# Minibinder design against a cytoplasmic protein from Betaproteobacteria

Target sequence: MKPSYVVLKNNHYTSDKFRSDYVSGEALYSEIGLDQAALIKQNSGYVNTCATRMSLALIKSGVPIHGRLKVKNGKYKGRTVEPGAKLLADQLASPHALGKPQIFKATDAPAKLTGKKGVVFFWKIDGYGGGHIDVIETTNSTQVCNSACYFSAKEVWFWPLD

Starting binder sequence: MKARLFEIEIKQKGEPVRPLNLLSKAKKLTLSLEPEDEDNVVLTVKADGKTINTEKLFPRGKTKEDKKLEVKVVSSREVEVE

This is the structural model for those sequences.
Amino acid sequence: MKPSYVVLKNNHYTSDKFRSDYVSGEALYSEIGLDQAALIKQNSGYVNTCATRMSLALIKSGVPIHGRLKVKNGKYKGRTVEPGAKLLADQLASPHALGKPQIFKATDAPAKLTGKKGVVFFWKIDGYGGGHIDVIETTNSTQVCNSACYFSAKEVWFWPLD
Amino acid sequence: MKARLFEIEIKQKGEPVRPLNLLSKAKKLTLSLEPEDEDNVVLTVKADGKTINTEKLFPRGKTKEDKKLEVKVVSSREVEVE
């Protein structure tokens, strides 16, 4: 049921704008037959793409997920993606998805995440109030996060992957 | 064991664009940005004279001025690591 970390990572469009292979939110939504600009007009929350990036990566990795947006084009036409990070994380906690995550306080997150790889979800991010879901790994023994980590969040949920 | 967690902020055009979180037993880090080619900049982080992290960054923009990055340690604290 769980994909390997390498499989998930290879299917995941990075949220790091500084990478040479960064895929924009516009291009991400176009791949699934949707217009991000039109979605943003309906709900400004669609500016945040982390959950859609994760949904598509999970679909491509063979993890069954459901969501509120239908994939209209491509190989996965007819599948659905979940653009909301909290709703996606709740779904991933199911035994049929990734199973029960480790849940800890943000102050414990450096200790719990160092040297680990998998899926991370930051909930109730200070100043923002919402969530962020991403892949996480250490690129060397000193790096806690290879992407944005929100250690000001109220909760951190973590699913380790092999 | 104990280590120091450094929070580093990478900015473009004065806006924070990406954090970087590093562990080290050192009390301070030295940060440098060096252009590598037309499209990228290499961030090097040193602790006690040794390189502990490098990142190849591809800032987006129309001009070299628009692509200019700044980096700064914005906080650090001692943490337990497993």
């Amino acid at each position: 049921m769980k994909p390997s970390y390498v499989v998930l990572k290879n299917n995941h469009y990075t949220s790091d704008k500084f990478r040479s292979d960064y895929v924009s939110g516009e291009a991400l939504y176009s791949e699934i037959g949707l217009d991000q600009a039109a979605l943003i007009k309906q709900n400004s929350g669609y500016v945040n793409t982390c959950a859609t990036r994760m949904s598509l990566a999970l679909i491509k990795s063979g993890v069954p997920i459901h969501g509120r947006l239908k994939v209209k084009n491509g190989k996965y036409k007819g599948r659905t993606v979940e653009p909301g990070a909290k709703l996606l994380a709740d779904q991933l906690a199911s035994p049929h998805a990734l199973g029960k995550p480790q849940i800890f306080k943000a102050t414990d997150a450096p200790a719990k995440l160092t040297g680990k790889k998998g899926v991370v979800f930051f909930w109730k991010i200070d100043g923002y109030g919402g969530g962020h879901i991403d892949v996480i790994e250490t690129t060397n023994s000193t790096q806690v996060c290879n992407s944005a980590c929100y250690f000001s969040a109220k909760e951190v949920w973590f699913w380790p992957l092999d | 064991m104990k280590a120091r967690l450094f929070e580093i902020e990478i900015k473009q055009k004065g806006e924070p664009v990406r954090p970087l979180n590093l562990l080290s037993k050192a009390k301070k880090l030295t940060l440098s940005l060096e252009p590598e080619d037309e499209d990228n900049v290499v961030l090097t982080v040193k602790a006690d004279g040794k390189t502990i992290n490098t990142e190849k960054l591809f800032p987006r923009g129309k001009t070299k001025e628009d692509k200019k990055l700044e980096v700064k340690v914005v906080s650090s604290r001692e943490v337990e690591v497993e």

All structures and binding changes described here were computed, not measured in the lab.

## The binder's second strand and its neighbours

The first design combined L23->E, R77->A and E80->N, and was predicted to impair binding severely. Binder L23 had rested against target T114, T142 and V144, where a charge was probably unwelcome. However, the variant could not be placed reliably, so the cause stayed uncertain.

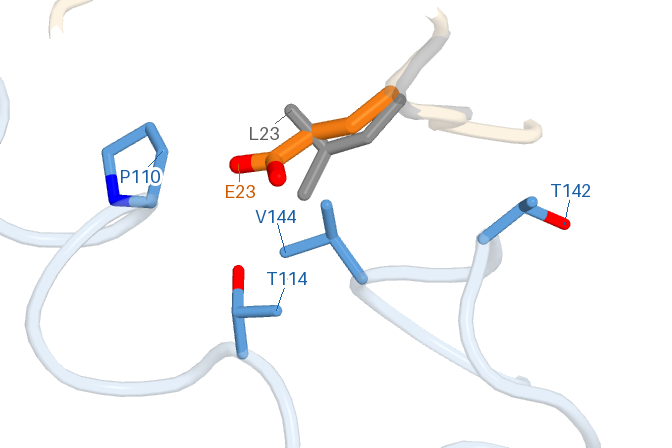
L23->E overlaid on the earlier pose, with the old side chain gray, the new one orange, and target P110, T114, T142 and V144 blue. Here and below, any dashes link polar atoms that lie close in one sampled model; some don't hold up in repeat predictions, and the text doesn't count them.

Swapping R18->Q, K56->E and F58->M was predicted to impair binding greatly. No dependable complex emerged. Glutamine cannot reproduce the salt bridge from binder R18 to target D16, and the swap at 58 removed a ring from beside target F18, R19 and S20.

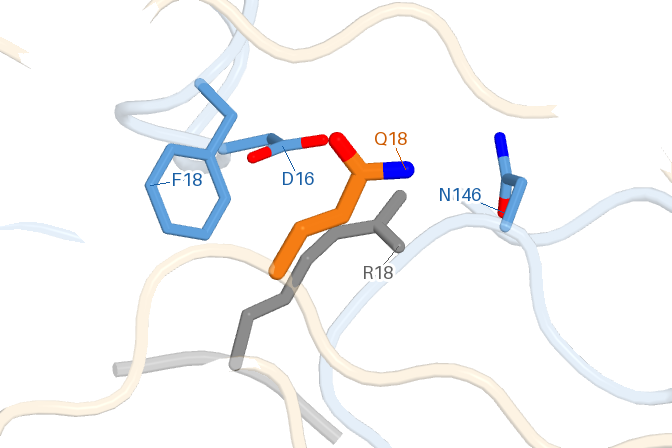
R18->Q overlaid on the earlier pose, beside target D16, F18 and N146.

P19->W, N21->M and L23->N together were predicted to impair binding. The new residues all found contacts, but positions 21 and 23 lost their backbone hydrogen bonds to target V144 and T142. This suggested that the binder's second strand no longer paired properly with the target.

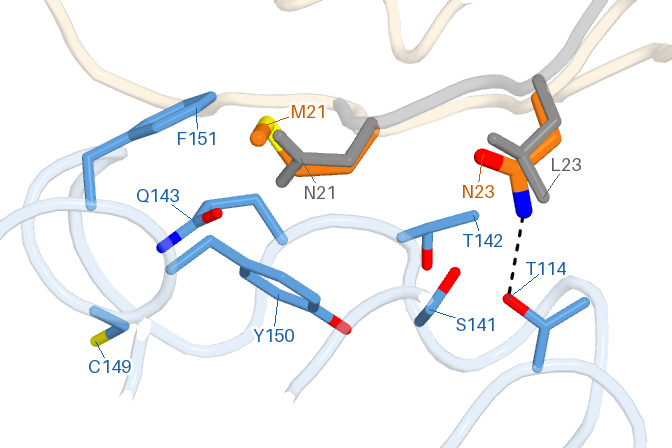
N21->M and L23->N with target T114, T142, Y150 and F151.

N21->Y, N53->Y and P59->A were predicted to improve binding, and this became the working design. Binder Y21 kept the backbone bond to target V144 and the contact with target F151, while adding packing against target C149 and a hydrogen bond to the F151 backbone. Binder Y53 settled against target Q143, whereas A59 gave up proline's contact with target F18. Tyrosine's ability to both pack and hydrogen-bond may have suited the target loop, though no swap was tested alone.

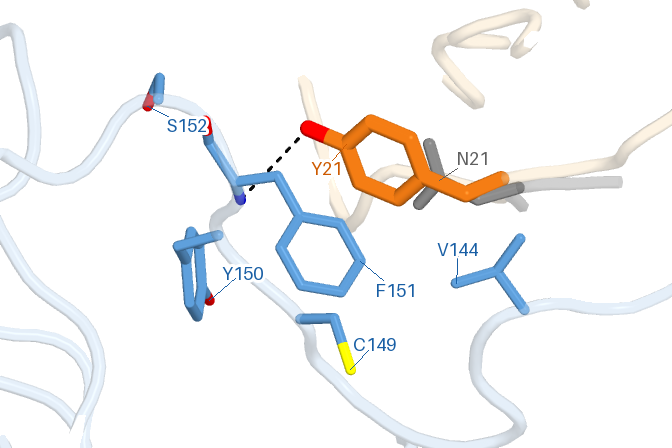
N21->Y with target V144 and C149 through S152.

With R18->D, Y21->V and Y53->H, binding was predicted to be much impaired relative to the new working design. The binder's placement became uncertain. Aspartate would put a negative charge near target D16, and valine lacks the ring and hydroxyl that tyrosine offered target C149 and F151.

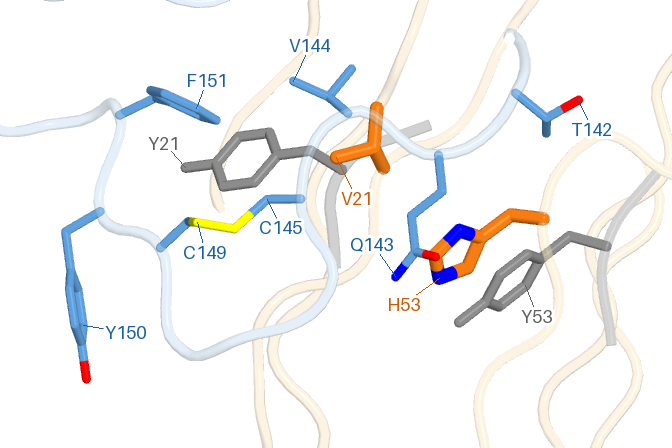
Y21->V and Y53->H overlaid on the earlier pose, near target Q143, V144, C149 and F151.

## The target helix around P110

L5->M, L22->M and E80->H were predicted to improve binding, and all three joined the working design. Binder M5 stayed on target P110 and exchanged target V144 for F151, a plausible partner for flexible, nonpolar methionine. Binder M22 kept target T142 but lost Q143. Where E80 had only grazed the helix, H80 made backbone hydrogen bonds with target T107 and A111. Binder V79 also gained target P110, and Y21 gained target Y150, so the benefit may have come from a broader reseating.

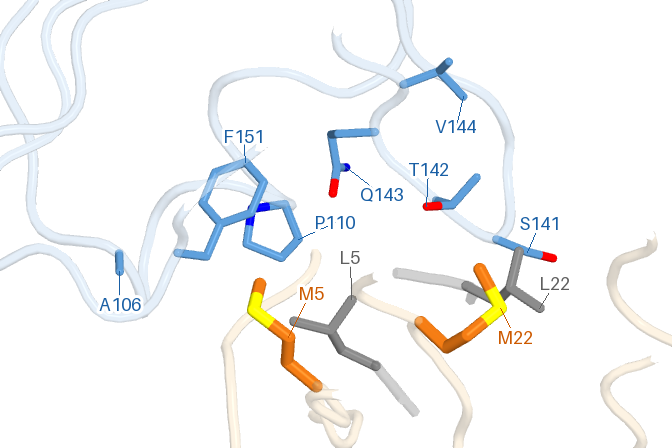
L5->M and L22->M with target P110, T142, Q143, V144 and F151.

The next design, with M5->V, R77->I and V79->N, was predicted to impair binding. The shorter V5 no longer reached target F151, and N79 traded packing against target T107 and P110 for a hydrogen bond to the T107 backbone. That bond apparently did not repay the lost nonpolar contact.

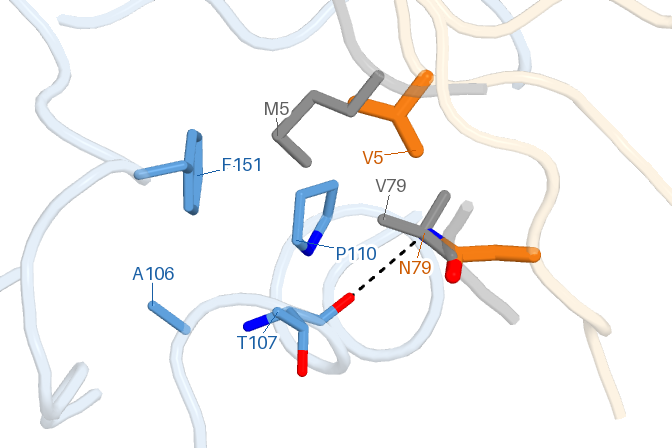
M5->V and V79->N with target A106, T107, P110 and F151.

## The target loops around F18, T142 and F151

V17->W, R18->M and F58->M were predicted to impair binding sharply. Despite its size, W17 made no lasting contact where valine had met target F18. Binder M18 still lay against target D16 and F18 but could not form the salt bridge, while M58 kept its backbone bond. The losses at 17 and 18 seemed the likelier causes.

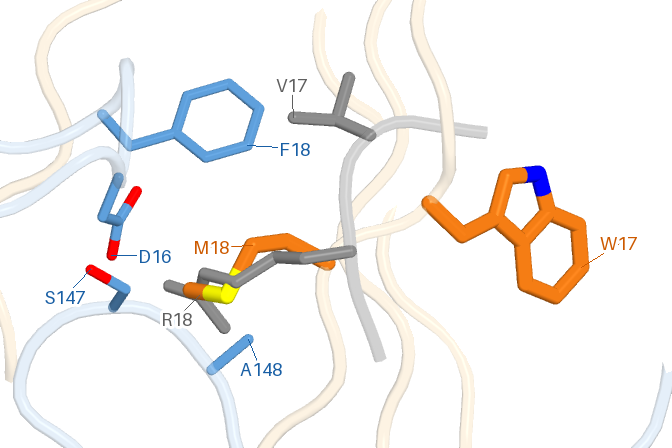
R18->M and V17->W with target D16, F18, S147 and A148.

A design carrying I10->V, Y21->P and L23->M was predicted to impair binding. Binder V10 and M23 preserved their predecessors' contacts. P21 still touched target C149 and F151, but lost target Y150 and the tyrosine's hydrogen bonds. Proline has neither a hydroxyl nor a backbone NH, which may explain the decline.

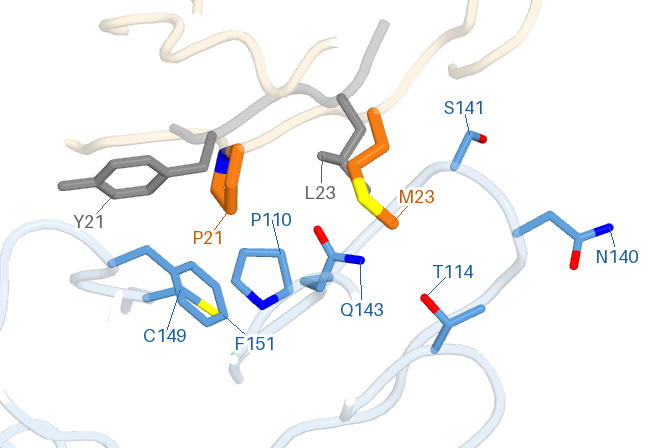
Y21->P and L23->M with target P110, S141, C149 and F151.

For Y53->F, L69->E and R77->W, the prediction was greatly impaired binding. No trustworthy arrangement was found. Binder L69 had been part of the nonpolar cluster around target F18, which a glutamate would probably disturb. Removing the hydroxyl near target T142 or adding bulk beside the helix could also have contributed.

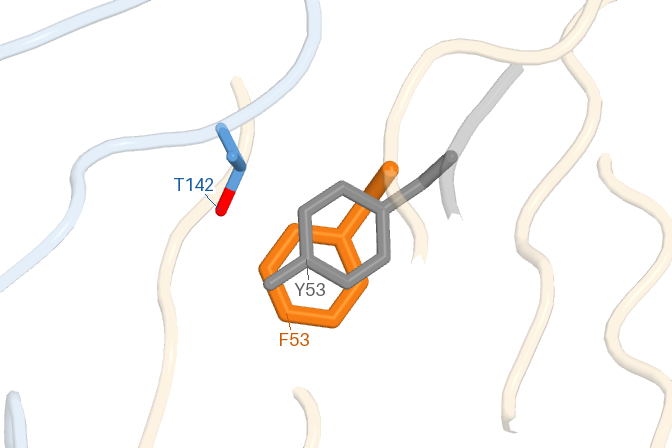
Y53->F overlaid on the earlier pose, beside target T142.

R18->L, M22->D and V81->I were predicted to impair binding severely. The new contacts could not be resolved, but leucine ruled out the salt bridge to target D16, and aspartate brought a charge where methionine had leaned on target T142.

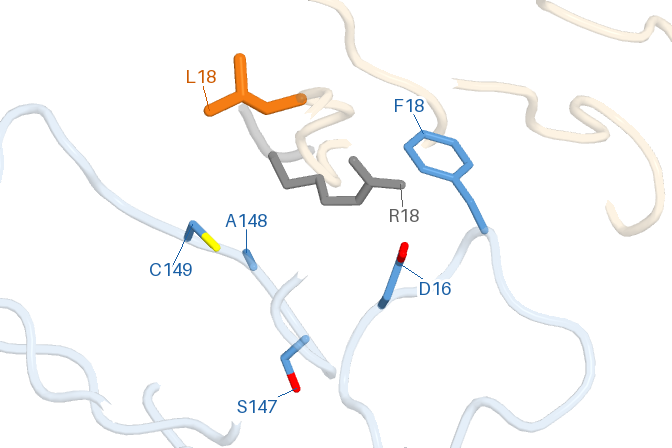
R18->L overlaid on the earlier pose, near target D16, F18 and A148.

Combining L23->M, L57->A and R77->Y was predicted to impair binding heavily. The binder found no convincing position. Methionine at 23 had earlier preserved leucine's contacts, so suspicion fell more on the other swaps, particularly the shortening of L57, which had pressed against target F18.

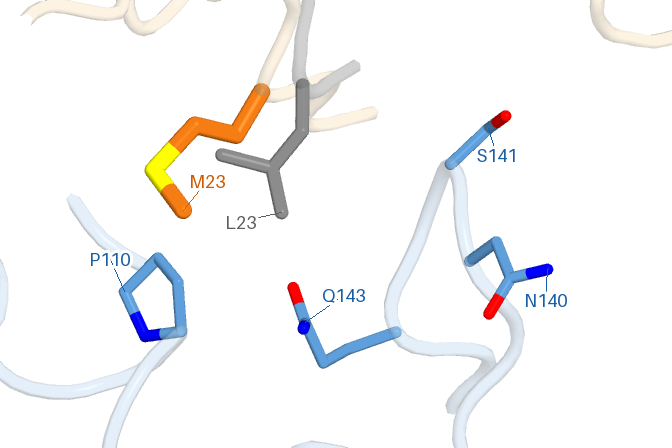
L23->M overlaid on the earlier pose, near target P110, N140, S141 and Q143.

V17->Y, L20->H and Y53->Q were predicted to impair binding strongly. Like tryptophan before it, Y17 lost hold of target F18, and binder R18 lost that contact too. Q53 only brushed target T142, where tyrosine had packed, and H20 remained peripheral. A large ring seemed a poor fit at binder position 17.

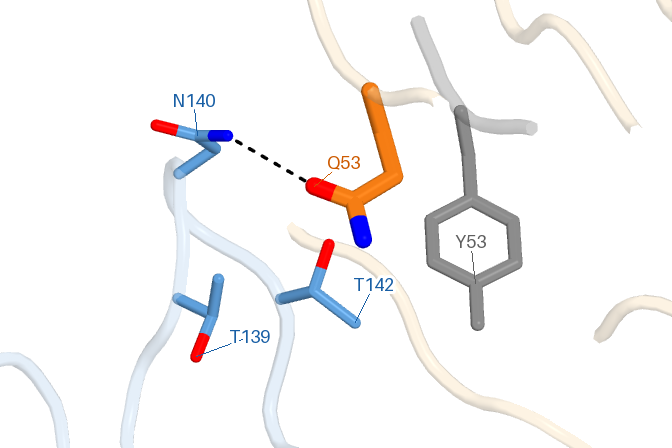
Y53->Q with target T139, N140 and T142.

## Across the target helix and loops

Binding was predicted to be much impaired by P19->L, V79->L and V81->I. Binder I81 gained target A111, but L79 lost target T107, and positions 19 and 21 both let go of target Y150. The rigid P19 may have helped hold the strand against that ring.

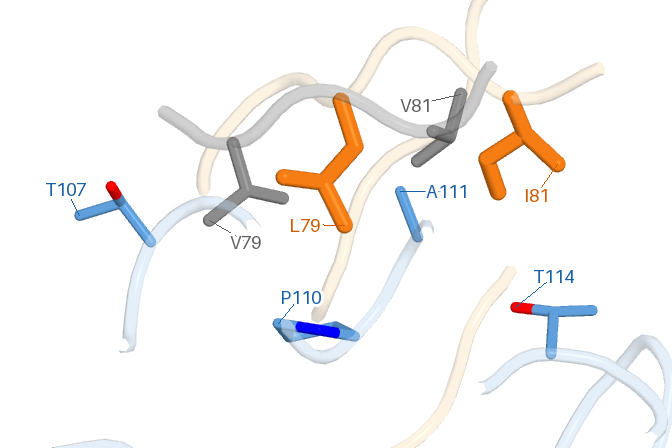
V79->L and V81->I with target T107, P110, A111 and T114.

The swaps Y21->N, M22->L and F58->N were predicted to impair binding greatly. N21 hydrogen-bonded to the backbone of target C149, but of tyrosine's packing partners it retained only target F151. Binder L22 scarcely reached target T142, while N58 kept the backbone bond to target F18. Thinner packing along the second strand was a likely cost.

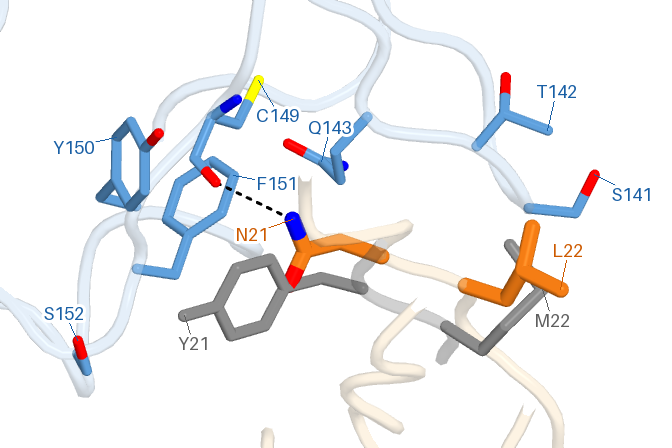
Y21->N and M22->L with target T142 and C149 through S152.

R18->Y, L23->D and F58->M were predicted to impair binding severely. With no reliable complex, only the old contacts offered clues: binder R18 had paired with the charge of target D16, and L23 had covered target P110, a poor partner for aspartate.

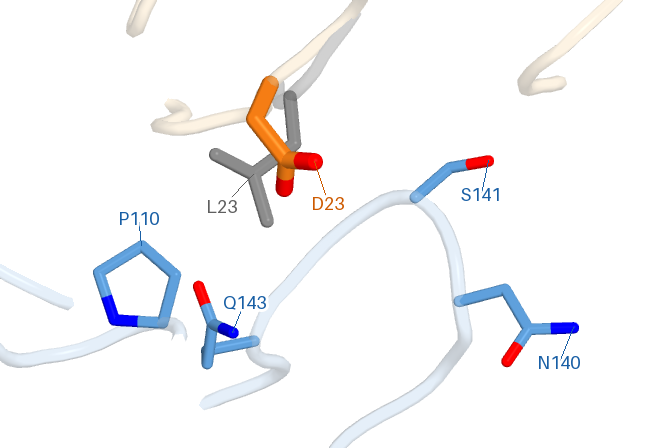
L23->D overlaid on the earlier pose, near target P110, N140, S141 and Q143.

A design with Y21->R, F58->H and H80->E was predicted to impair binding sharply. Its placement was unresolved. All three replaced residues had hydrogen-bonded to the target, at separate sites, so several anchors may have weakened at once.

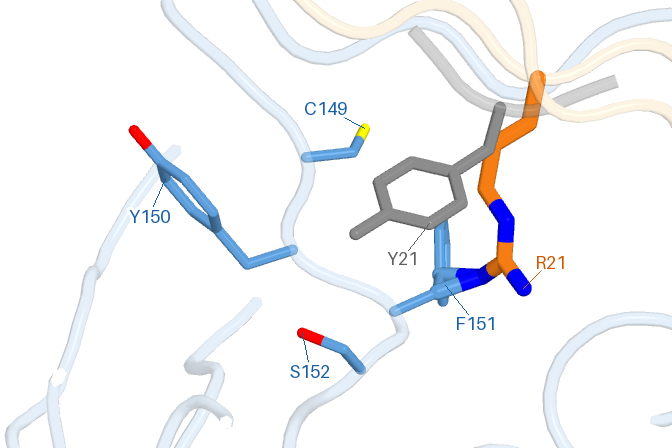
Y21->R overlaid on the earlier pose, beside target C149 through S152.

M5->L, Y21->N and M22->L, each restoring a starting residue, were predicted to impair binding greatly. Binder L5 matched methionine's contacts with target P110 and F151. N21, however, kept only its packing against target F151, and L22 loosened from target T142, again pointing to positions 21 and 22 without separating them.

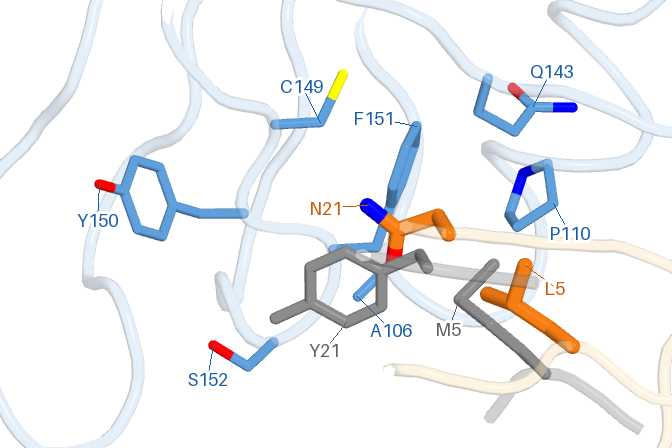
Y21->N and M5->L with target P110, C149, Y150 and F151.

## The whole interface

The best design was the sixth, carrying L5->M, N21->Y, L22->M, N53->Y, P59->A and E80->H. These swaps were predicted to improve binding greatly over the start, and the interface was modelled with confidence.

Final binder sequence: MKARMFEIEIKQKGEPVRPLYMLSKAKKLTLSLEPEDEDNVVLTVKADGKTIYTEKLFARGKTKEDKKLEVKVVSSREVHVE

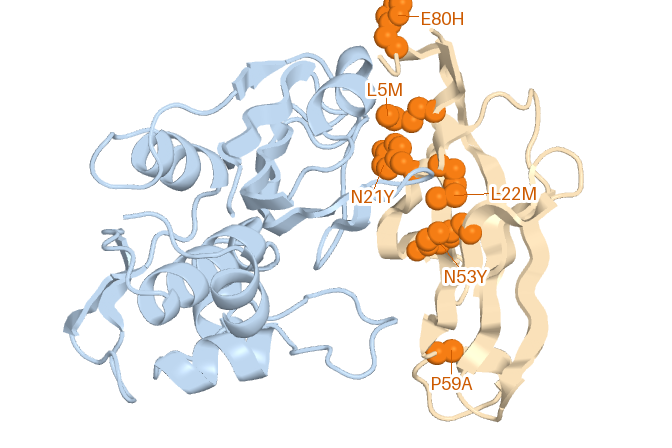
The final complex, with the target pale blue, the binder pale orange and the side chains changed from the start as orange spheres.

Because swaps always came in groups, preferences at single positions remained inferences. Around target F18, the predictions favored nonpolar binder residues I10, V17, L57 and L69, with F58 supplying a backbone bond and R18 a salt bridge to target D16. At the target loop from C149 to S152, they favored a tyrosine at binder position 21 that could both pack and hydrogen-bond, supported by P19. Binder M22 and Y53 covered target T142. Against the helix around target P110, they favored nonpolar M5, L23 and V79, alongside backbone bonds from H80.

The predictions argued against replacing binder R18, Y21 or F58, putting large rings at 17, shortening 5 or 57, and placing acidic or small polar side chains at 22, 23, 69 or 79.